# Nanobody substitutions against a Bifidobacterium asparagine synthase

An asparagine on a strand of the target, asparagine synthase from Bifidobacterium, offered hydrogen bonds beside a helical surface of mixed hydrophobic and charged residues. This was the site occupied by a 121-residue nanobody. All structures and binding outcomes described here were predicted by computation, and none was measured.

Target sequence: MQTDDTMANTSLKDQISLYPKEGGAIVFVNDTGEYLQINEIGRIILDGLMHGKTVEDCTNEIAEEYRADRQIIVRDTERFLADMGKHVRL

Starting nanobody sequence: EVQLVESGGGLVQPGGSLRLSCAASGFTDTFPLMAWYRQAPGKGRELVAGIFMGGTTFYADSVKGRFTISRDNAKNTLYLQMNSLRPEDTAVYYCAADRRITNIGDDFDHWGQGTLVTVSS

Here is the predicted structure of the unmutated complex.
Amino acid sequence: MQTDDTMANTSLKDQISLYPKEGGAIVFVNDTGEYLQINEIGRIILDGLMHGKTVEDCTNEIAEEYRADRQIIVRDTERFLADMGKHVRL
Amino acid sequence: EVQLVESGGGLVQPGGSLRLSCAASGFTDTFPLMAWYRQAPGKGRELVAGIFMGGTTFYADSVKGRFTISRDNAKNTLYLQMNSLRPEDTAVYYCAADRRITNIGDDFDHWGQGTLVTVSS
Repeated sequence: MQTDDTMANTSLKDQISLYPKEGGAIVFVNDTGEYLQINEIGRIILDGLMHGKTVEDCTNEIAEEYRADRQIIVRDTERFLADMGKHVRL
Repeated sequence: EVQLVESGGGLVQPGGSLRLSCAASGFTDTFPLMAWYRQAPGKGRELVAGIFMGGTTFYADSVKGRFTISRDNAKNTLYLQMNSLRPEDTAVYYCAADRRITNIGDDFDHWGQGTLVTVSS
């Protein structure tokens, strides 16, 4: 039995590996062998999605922790995920 | 037109200190993300430190405990206090600013021209 949350987590978790690195993380894309650098905000988003959090959960946490305008965070998260979507299925 | 201008570079002995400044003009809001990068001769540009609009900071492992990034939002100015300088800190230091809170790689909207820091006896 699979749910949308289980499918999404398994799919992304199967596609990438995250390695903590200088102010964020390195993303290794398993199928292509690409390495992508992301900052800590990007790491929080990808790590959250890999562990069953929703995009909304991630953006709420970022807004609280970084004391940033929620509209900016939502817009920038959507753009970040679109850019990641060029490399992985989201 | 947004311009970023670095200052404060120079020659310093190992163990010494320098304070870099970056003045931003042409942008009346607060940048969500500002950072210092550096590039040594023959090497790629690397992150040194970053700071988000809310004050949260992050550092490259090589500078943690020695460098402090800060910003003055009222003056739209970014700072880097560099203590316990080492010869390997020798590089051109670049100020960067972004209207995004996250991105992939070093794809920042705006970059300064750089200021040279030389750490040598």

Residues are numbered sequentially along each chain, without an antibody numbering scheme. At the start, the nanobody's CDR3 hydrogen-bonded to that asparagine, N39, and lay against target I41, D76 and F80, while CDR2 covered target Y66, A68 and I72. Each variant was compared with its parent, the best design up to that point.

## G54P

Replacing G54 in CDR2 with proline made the modelled interface deteriorate. The glycine had only grazed target Y66 and R67, but the variant could not be placed reliably on the target. Proline restricts the backbone, so it may have disturbed a loop shape that glycine allowed.

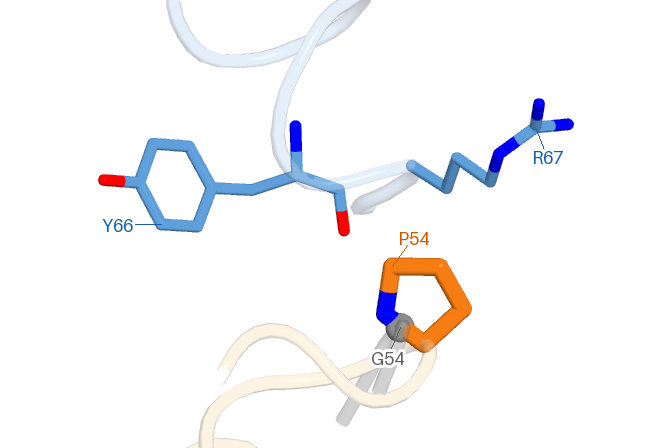
G54P laid onto the parent's pose near target Y66 and R67, with the old residue in gray, the new one in orange and target residues in blue. Only one of the repeated predictions is pictured each time, with dashes for its possible hydrogen bonds; some don't hold up in repeat predictions, and the text doesn't count them.

## M53R

With M53R, also in CDR2, the modelled interface deteriorated. Methionine had rested against target A68 and I72, and no dependable binding pose emerged with arginine. Both target side chains are nonpolar and probably offered little to compensate a charged group brought close to them.

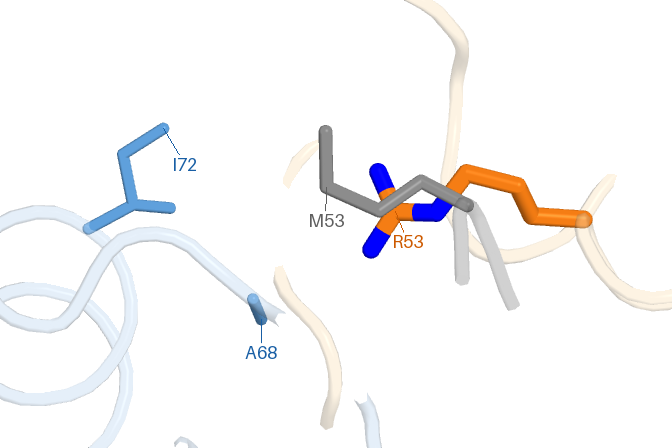
M53R beside target A68 and I72.

## I104N

The modelled interface deteriorated when I104 in CDR3 became asparagine. Isoleucine had packed against target F80, D83 and M84, whereas the variant's placement was uncertain. Asparagine is similar in size but polar, which suggests that hydrophobic contact with the phenylalanine and methionine mattered.

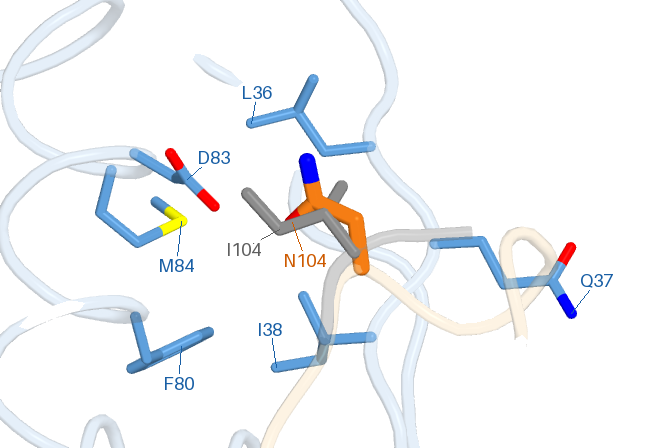
I104N among target L36, Q37, I38, F80, D83 and M84.

## I101S

I101S in CDR3 caused a large deterioration of the modelled interface. The isoleucine had contacted target I41 and D76 while its backbone hydrogen-bonded to target N39 and D76. The serine variant had no convincing pose. Serine could in principle make the same backbone bonds, so the likely loss was the nonpolar bulk that seated the loop.

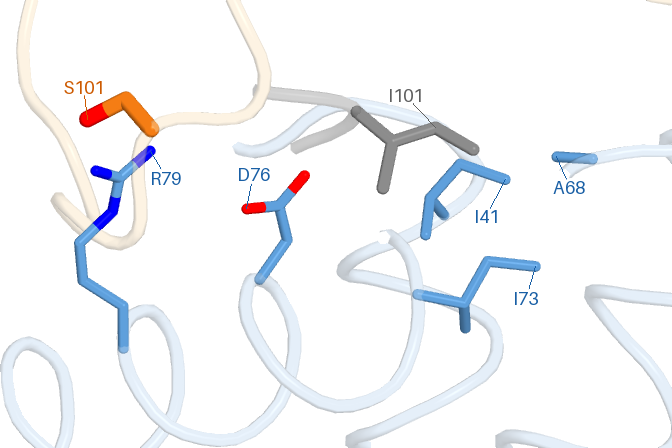
I101S laid onto the parent's pose, with target I41, A68, I73, D76 and R79.

## M53I

Changing binder M53 to isoleucine improved the modelled interface, and this variant became the parent. Where methionine had packed against target A68 and I72, isoleucine only brushed A68, although neighbouring binder F52 gained contact with target N39. The reduced contact at position 53 did not explain the gain. A less flexible, branched side chain may have helped position CDR2.

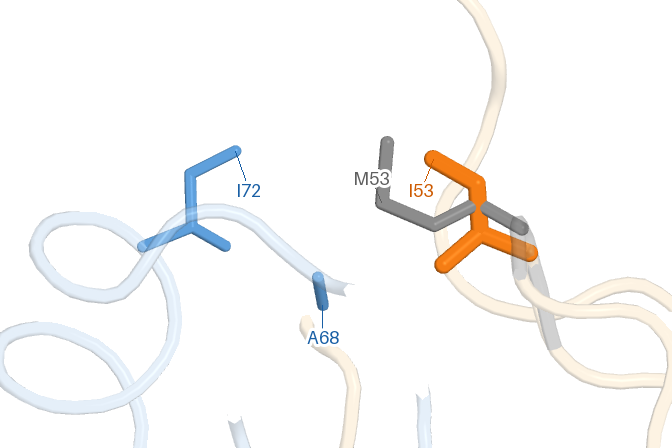
M53I next to target A68 and I72.

## T56R and T102I

T56R in CDR2 and T102I in CDR3 together improved the modelled interface greatly, and both were carried forward. Binder T56 had touched target Y66. Arginine kept that contact and extended to target E65, packing against it and forming a salt bridge. Binder T102 had hydrogen-bonded to target N39 and the backbone of G42 while contacting I41 and F80. Isoleucine gave up those bonds but nestled among target I41, D76, T77 and F80.

Elsewhere, hydrogen bonds appeared between the binder's D61 backbone and target E22, between the backbones of binder N103 and target N39, and between binder D106 and target Q37. Binder F52 lost contact with target N39, and binder I104 with target L36 and D83. Charge pairing and fuller nonpolar packing were both plausible contributors, but this variant could not separate them.

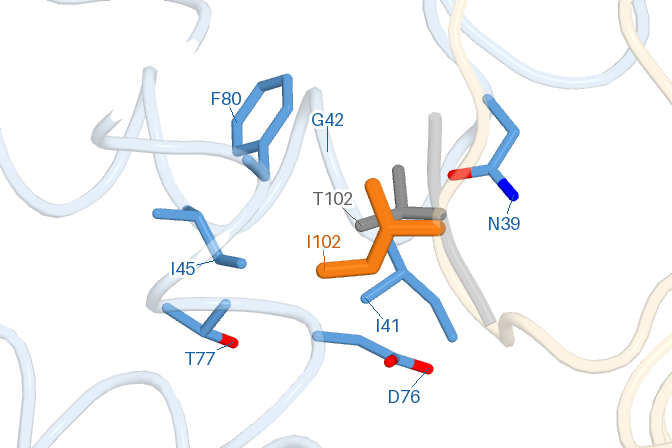
T102I surrounded by target N39, I41, G42, I45, D76, T77 and F80.

## G105S

The CDR3 substitution G105S left the modelled interface essentially unchanged, and the parent kept its glycine. Both residues made a backbone-to-backbone hydrogen bond with target Q37. That bond requires no particular side chain, which probably explains why a small addition was tolerated.

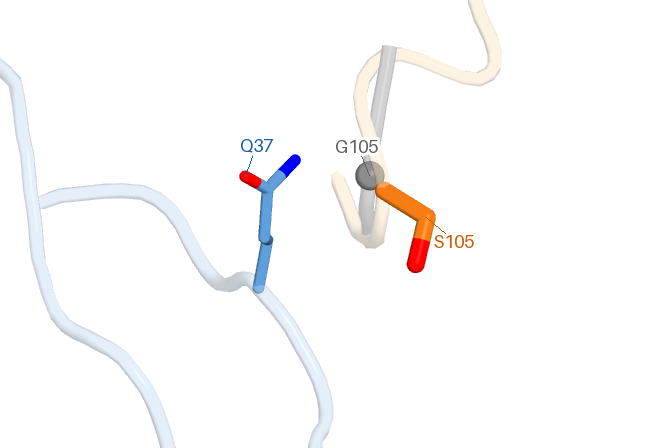
G105S alongside target Q37.

## R56P

Proline in place of binder R56 made the modelled interface deteriorate. Contact with target Y66 survived, but the packing and salt bridge with target E65 disappeared. A new backbone hydrogen bond between binder G54 and target Y66 apparently did not make up for the lost charge pair.

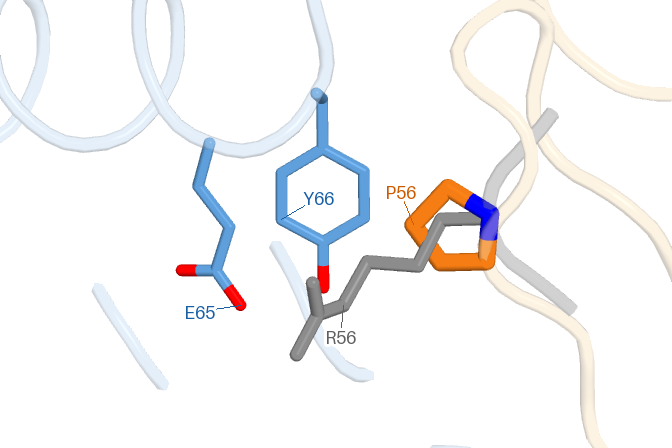
R56P beside target E65 and Y66.

## R100S and I102G

When R100S and I102G were combined in CDR3, the modelled interface deteriorated sharply. In the parent, R100 lay against target D76, and I102 against target I41, D76, T77 and F80. With both side chains cut back, the nanobody had no reliable placement. Lost packing and a looser loop were likely causes, though the share of each substitution was unresolved.

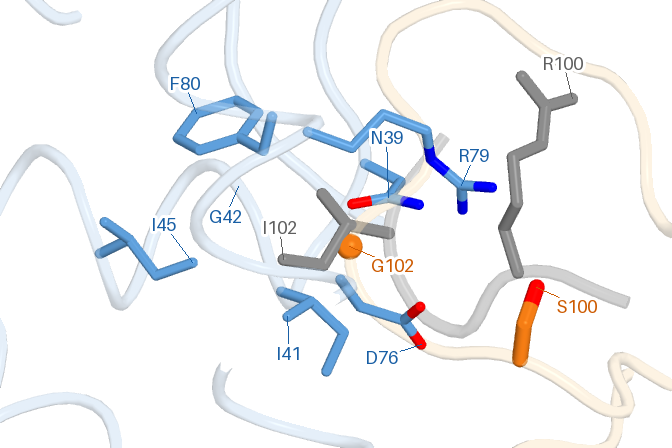
R100S and I102G with target N39, I41, G42, I45, D76, R79 and F80.

## R56Y

The modelled interface deteriorated greatly with tyrosine replacing binder R56. Like proline, tyrosine retained contact with target Y66 and lost the interactions with target E65. The two results suggested that the value of arginine lay in reaching the glutamate with a positive charge. The contacts did not show why tyrosine carried the larger penalty.

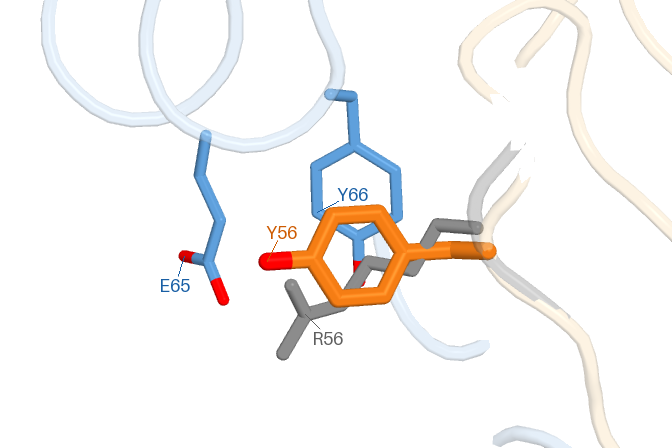
R56Y near target E65 and Y66.

## R100K

Exchanging binder R100 for lysine improved the modelled interface, making this variant the new parent. Arginine had packed only against target D76, whereas lysine also lay against target R79. The hydrogen bond from binder D106 to target Q37 was lost. Lysine preserved a positive charge near the acidic D76, and its smaller charged group may have fitted more easily beside the target's arginine.

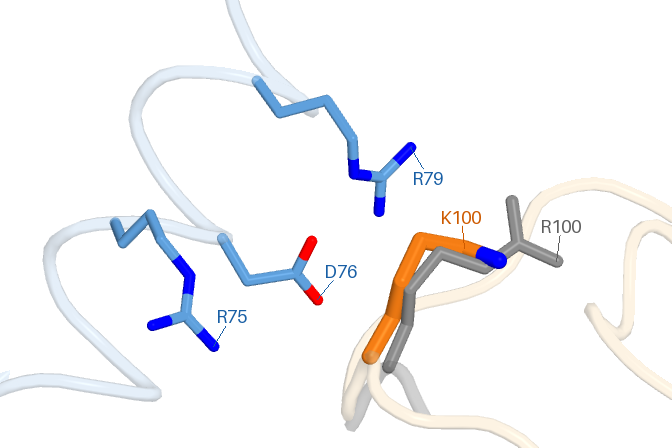
R100K with target R75, D76 and R79.

## N103R

N103R in CDR3 led to a steep deterioration of the modelled interface. Asparagine had hydrogen-bonded to target N39 through both its backbone and its side chain. Arginine maintained backbone bonding and packed against N39, but the side-chain bond was gone. A compact amide seemed to suit this partner much better than a long, charged group.

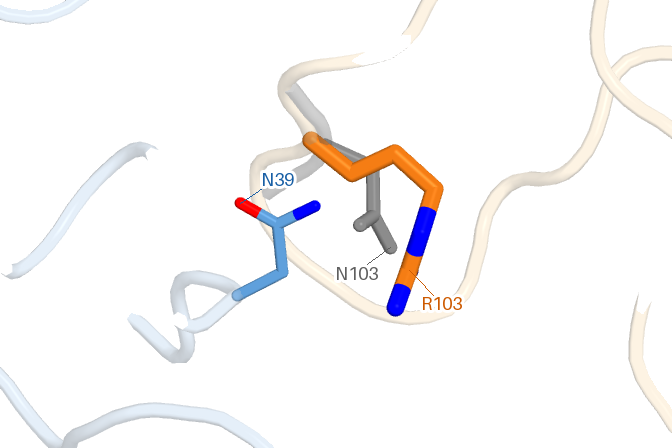
N103R next to target N39.

## F52Y and I102V

Pairing F52Y in CDR2 with I102V in CDR3 made the modelled interface deteriorate. Tyrosine kept the phenylalanine's contacts with target I41 and Y66 and added a hydrogen bond to target N39. In this parent, binder I102 packed against target I41, I45, D76, T77 and F80, and its backbone bonded to D76 and R79. Valine retained only the packing with I41, D76 and F80.

Binder I101 also gained contact with target I73, while binder P32 lost contact with target I72. The thinner packing at position 102 offered a possible explanation, but the pair alone could not establish it.

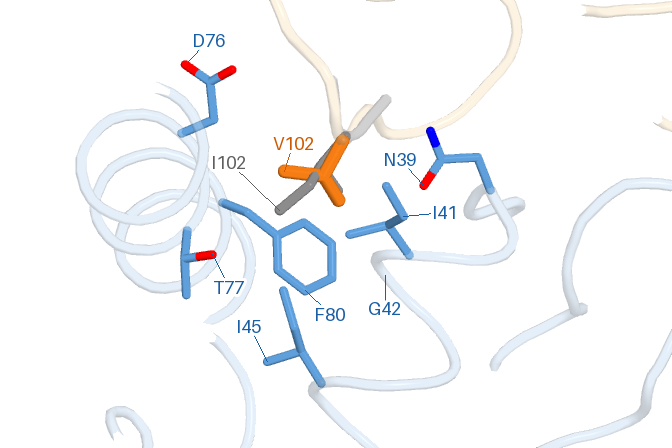
I102V from the paired variant, with target N39, I41, G42, I45, D76, T77 and F80.

## I102G

On its own, binder I102G made the modelled interface deteriorate severely. Glycine removed the side chain that had sat among target I41, I45, D76, T77 and F80, and no trustworthy pose remained. This substitution was therefore sufficient for a large loss without R100S, probably because it emptied the pocket and made CDR3 more flexible.

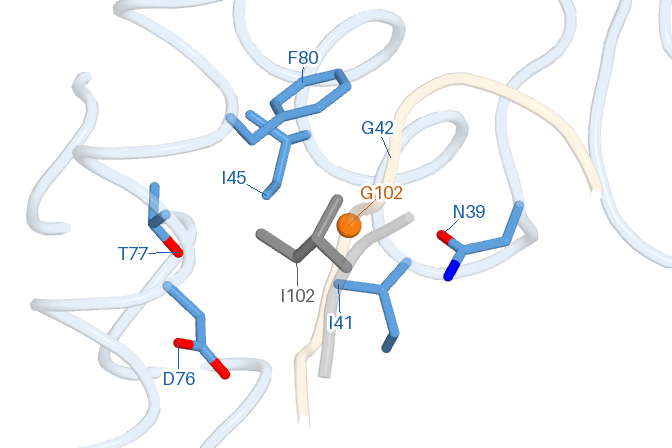
I102G amid target N39, I41, G42, I45, D76, T77 and F80.

## I102V

With binder I102V as the only substitution, the modelled interface deteriorated. Valine again touched target I41, D76 and F80 but missed I45 and T77, and the backbone bonds to D76 and R79 were absent. Although just one carbon smaller than isoleucine, it appeared too short to fill the pocket. The similar outcome of the paired variant indicated that F52Y had provided no clear rescue.

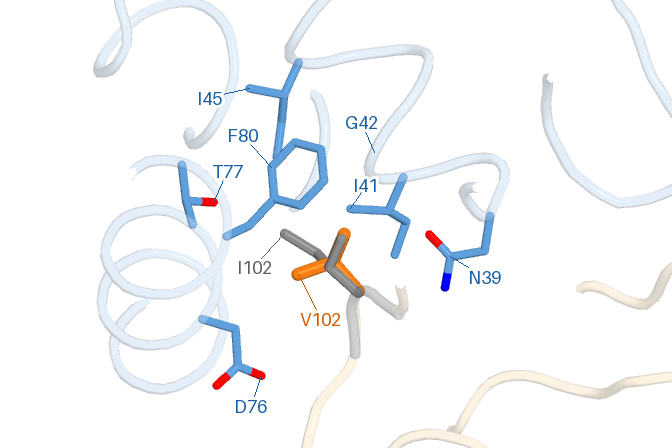
I102V among target N39, I41, G42, I45, D76, T77 and F80.

## L33D and D107A

The variant carrying L33D in CDR1 and D107A in CDR3 showed a large deterioration of the modelled interface. Binder L33 had made only glancing contact with target N39, as had binder D107 with target R79, yet the variant could not be positioned with confidence. Such light contacts did not account for the loss. A new charge at position 33 or a missing one at 107 might have unsettled the loops, but neither effect was isolated.

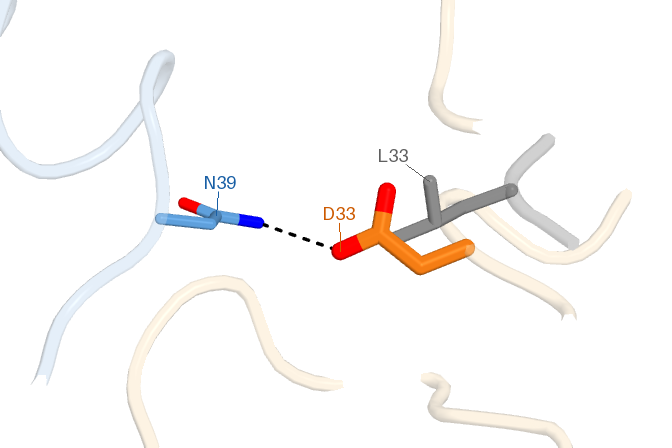
L33D close to target N39.

## D107Q

After binder D107 was changed to glutamine, the modelled interface deteriorated. Aspartate had lightly touched target R79, while glutamine made no persistent contact with the target. Removing the negative charge may have cost an attraction to that arginine, since charges can interact without close packing.

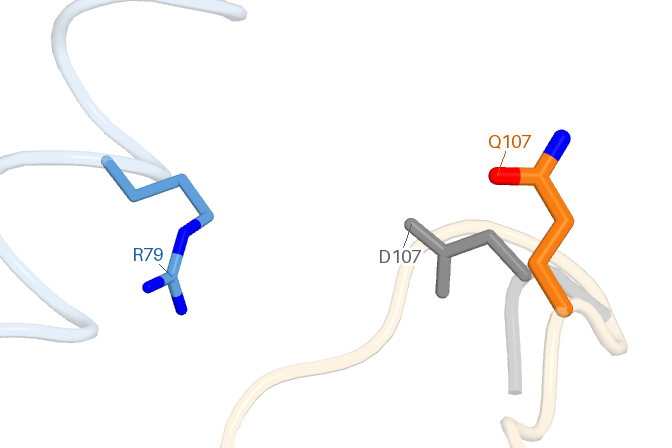
D107Q with target R79.

## M53I, T56R, R100K and T102I together

The best design overall carried M53I, T56R, R100K and T102I. Its modelled interface was greatly improved over that of the starting nanobody and was predicted with confidence.

Final nanobody sequence: EVQLVESGGGLVQPGGSLRLSCAASGFTDTFPLMAWYRQAPGKGRELVAGIFIGGRTFYADSVKGRFTISRDNAKNTLYLQMNSLRPEDTAVYYCAADRKIINIGDDFDHWGQGTLVTVSS

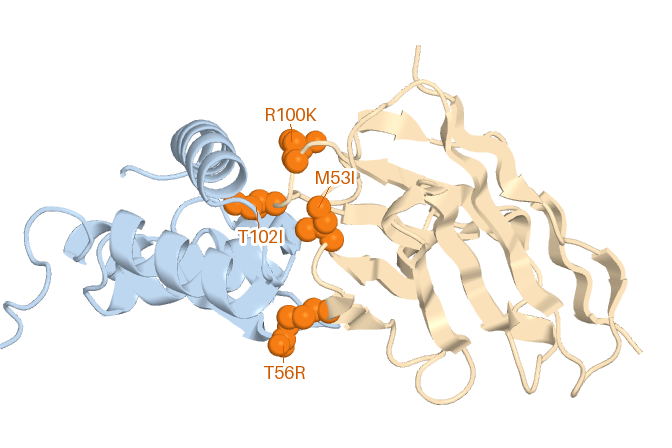
The whole final complex, with the target in pale blue, the binder in pale orange and the side chains that differ from the start as orange spheres.

The predictions favored a hydrophobic CDR3 core, with binder I101 against target I41, binder I104 against target F80, and binder I102 between target I41, I45, D76, T77 and F80. Hydrogen bonds held this loop along the target strand, with binder N103 engaging target N39 through both backbone and side chain. Binder position 105 bonded to target Q37 through its backbone and accepted either glycine or serine.

Around that core, the favored binder had an aromatic F52 against target I41 and Y66, a branched nonpolar I53 by target A68, and a long, positive R56 reaching target E65. Lysine was preferred to arginine at binder position 100, beside target D76 and R79, and aspartate to glutamine at 107.

The predictions argued against shortening binder I102, putting small polar residues at 101 or 104, introducing arginine at 53 or 103, placing proline at 54, or giving up the salt bridge at 56. They also disfavored L33D combined with D107A, a reason for caution even at binder positions that made little direct contact with the target.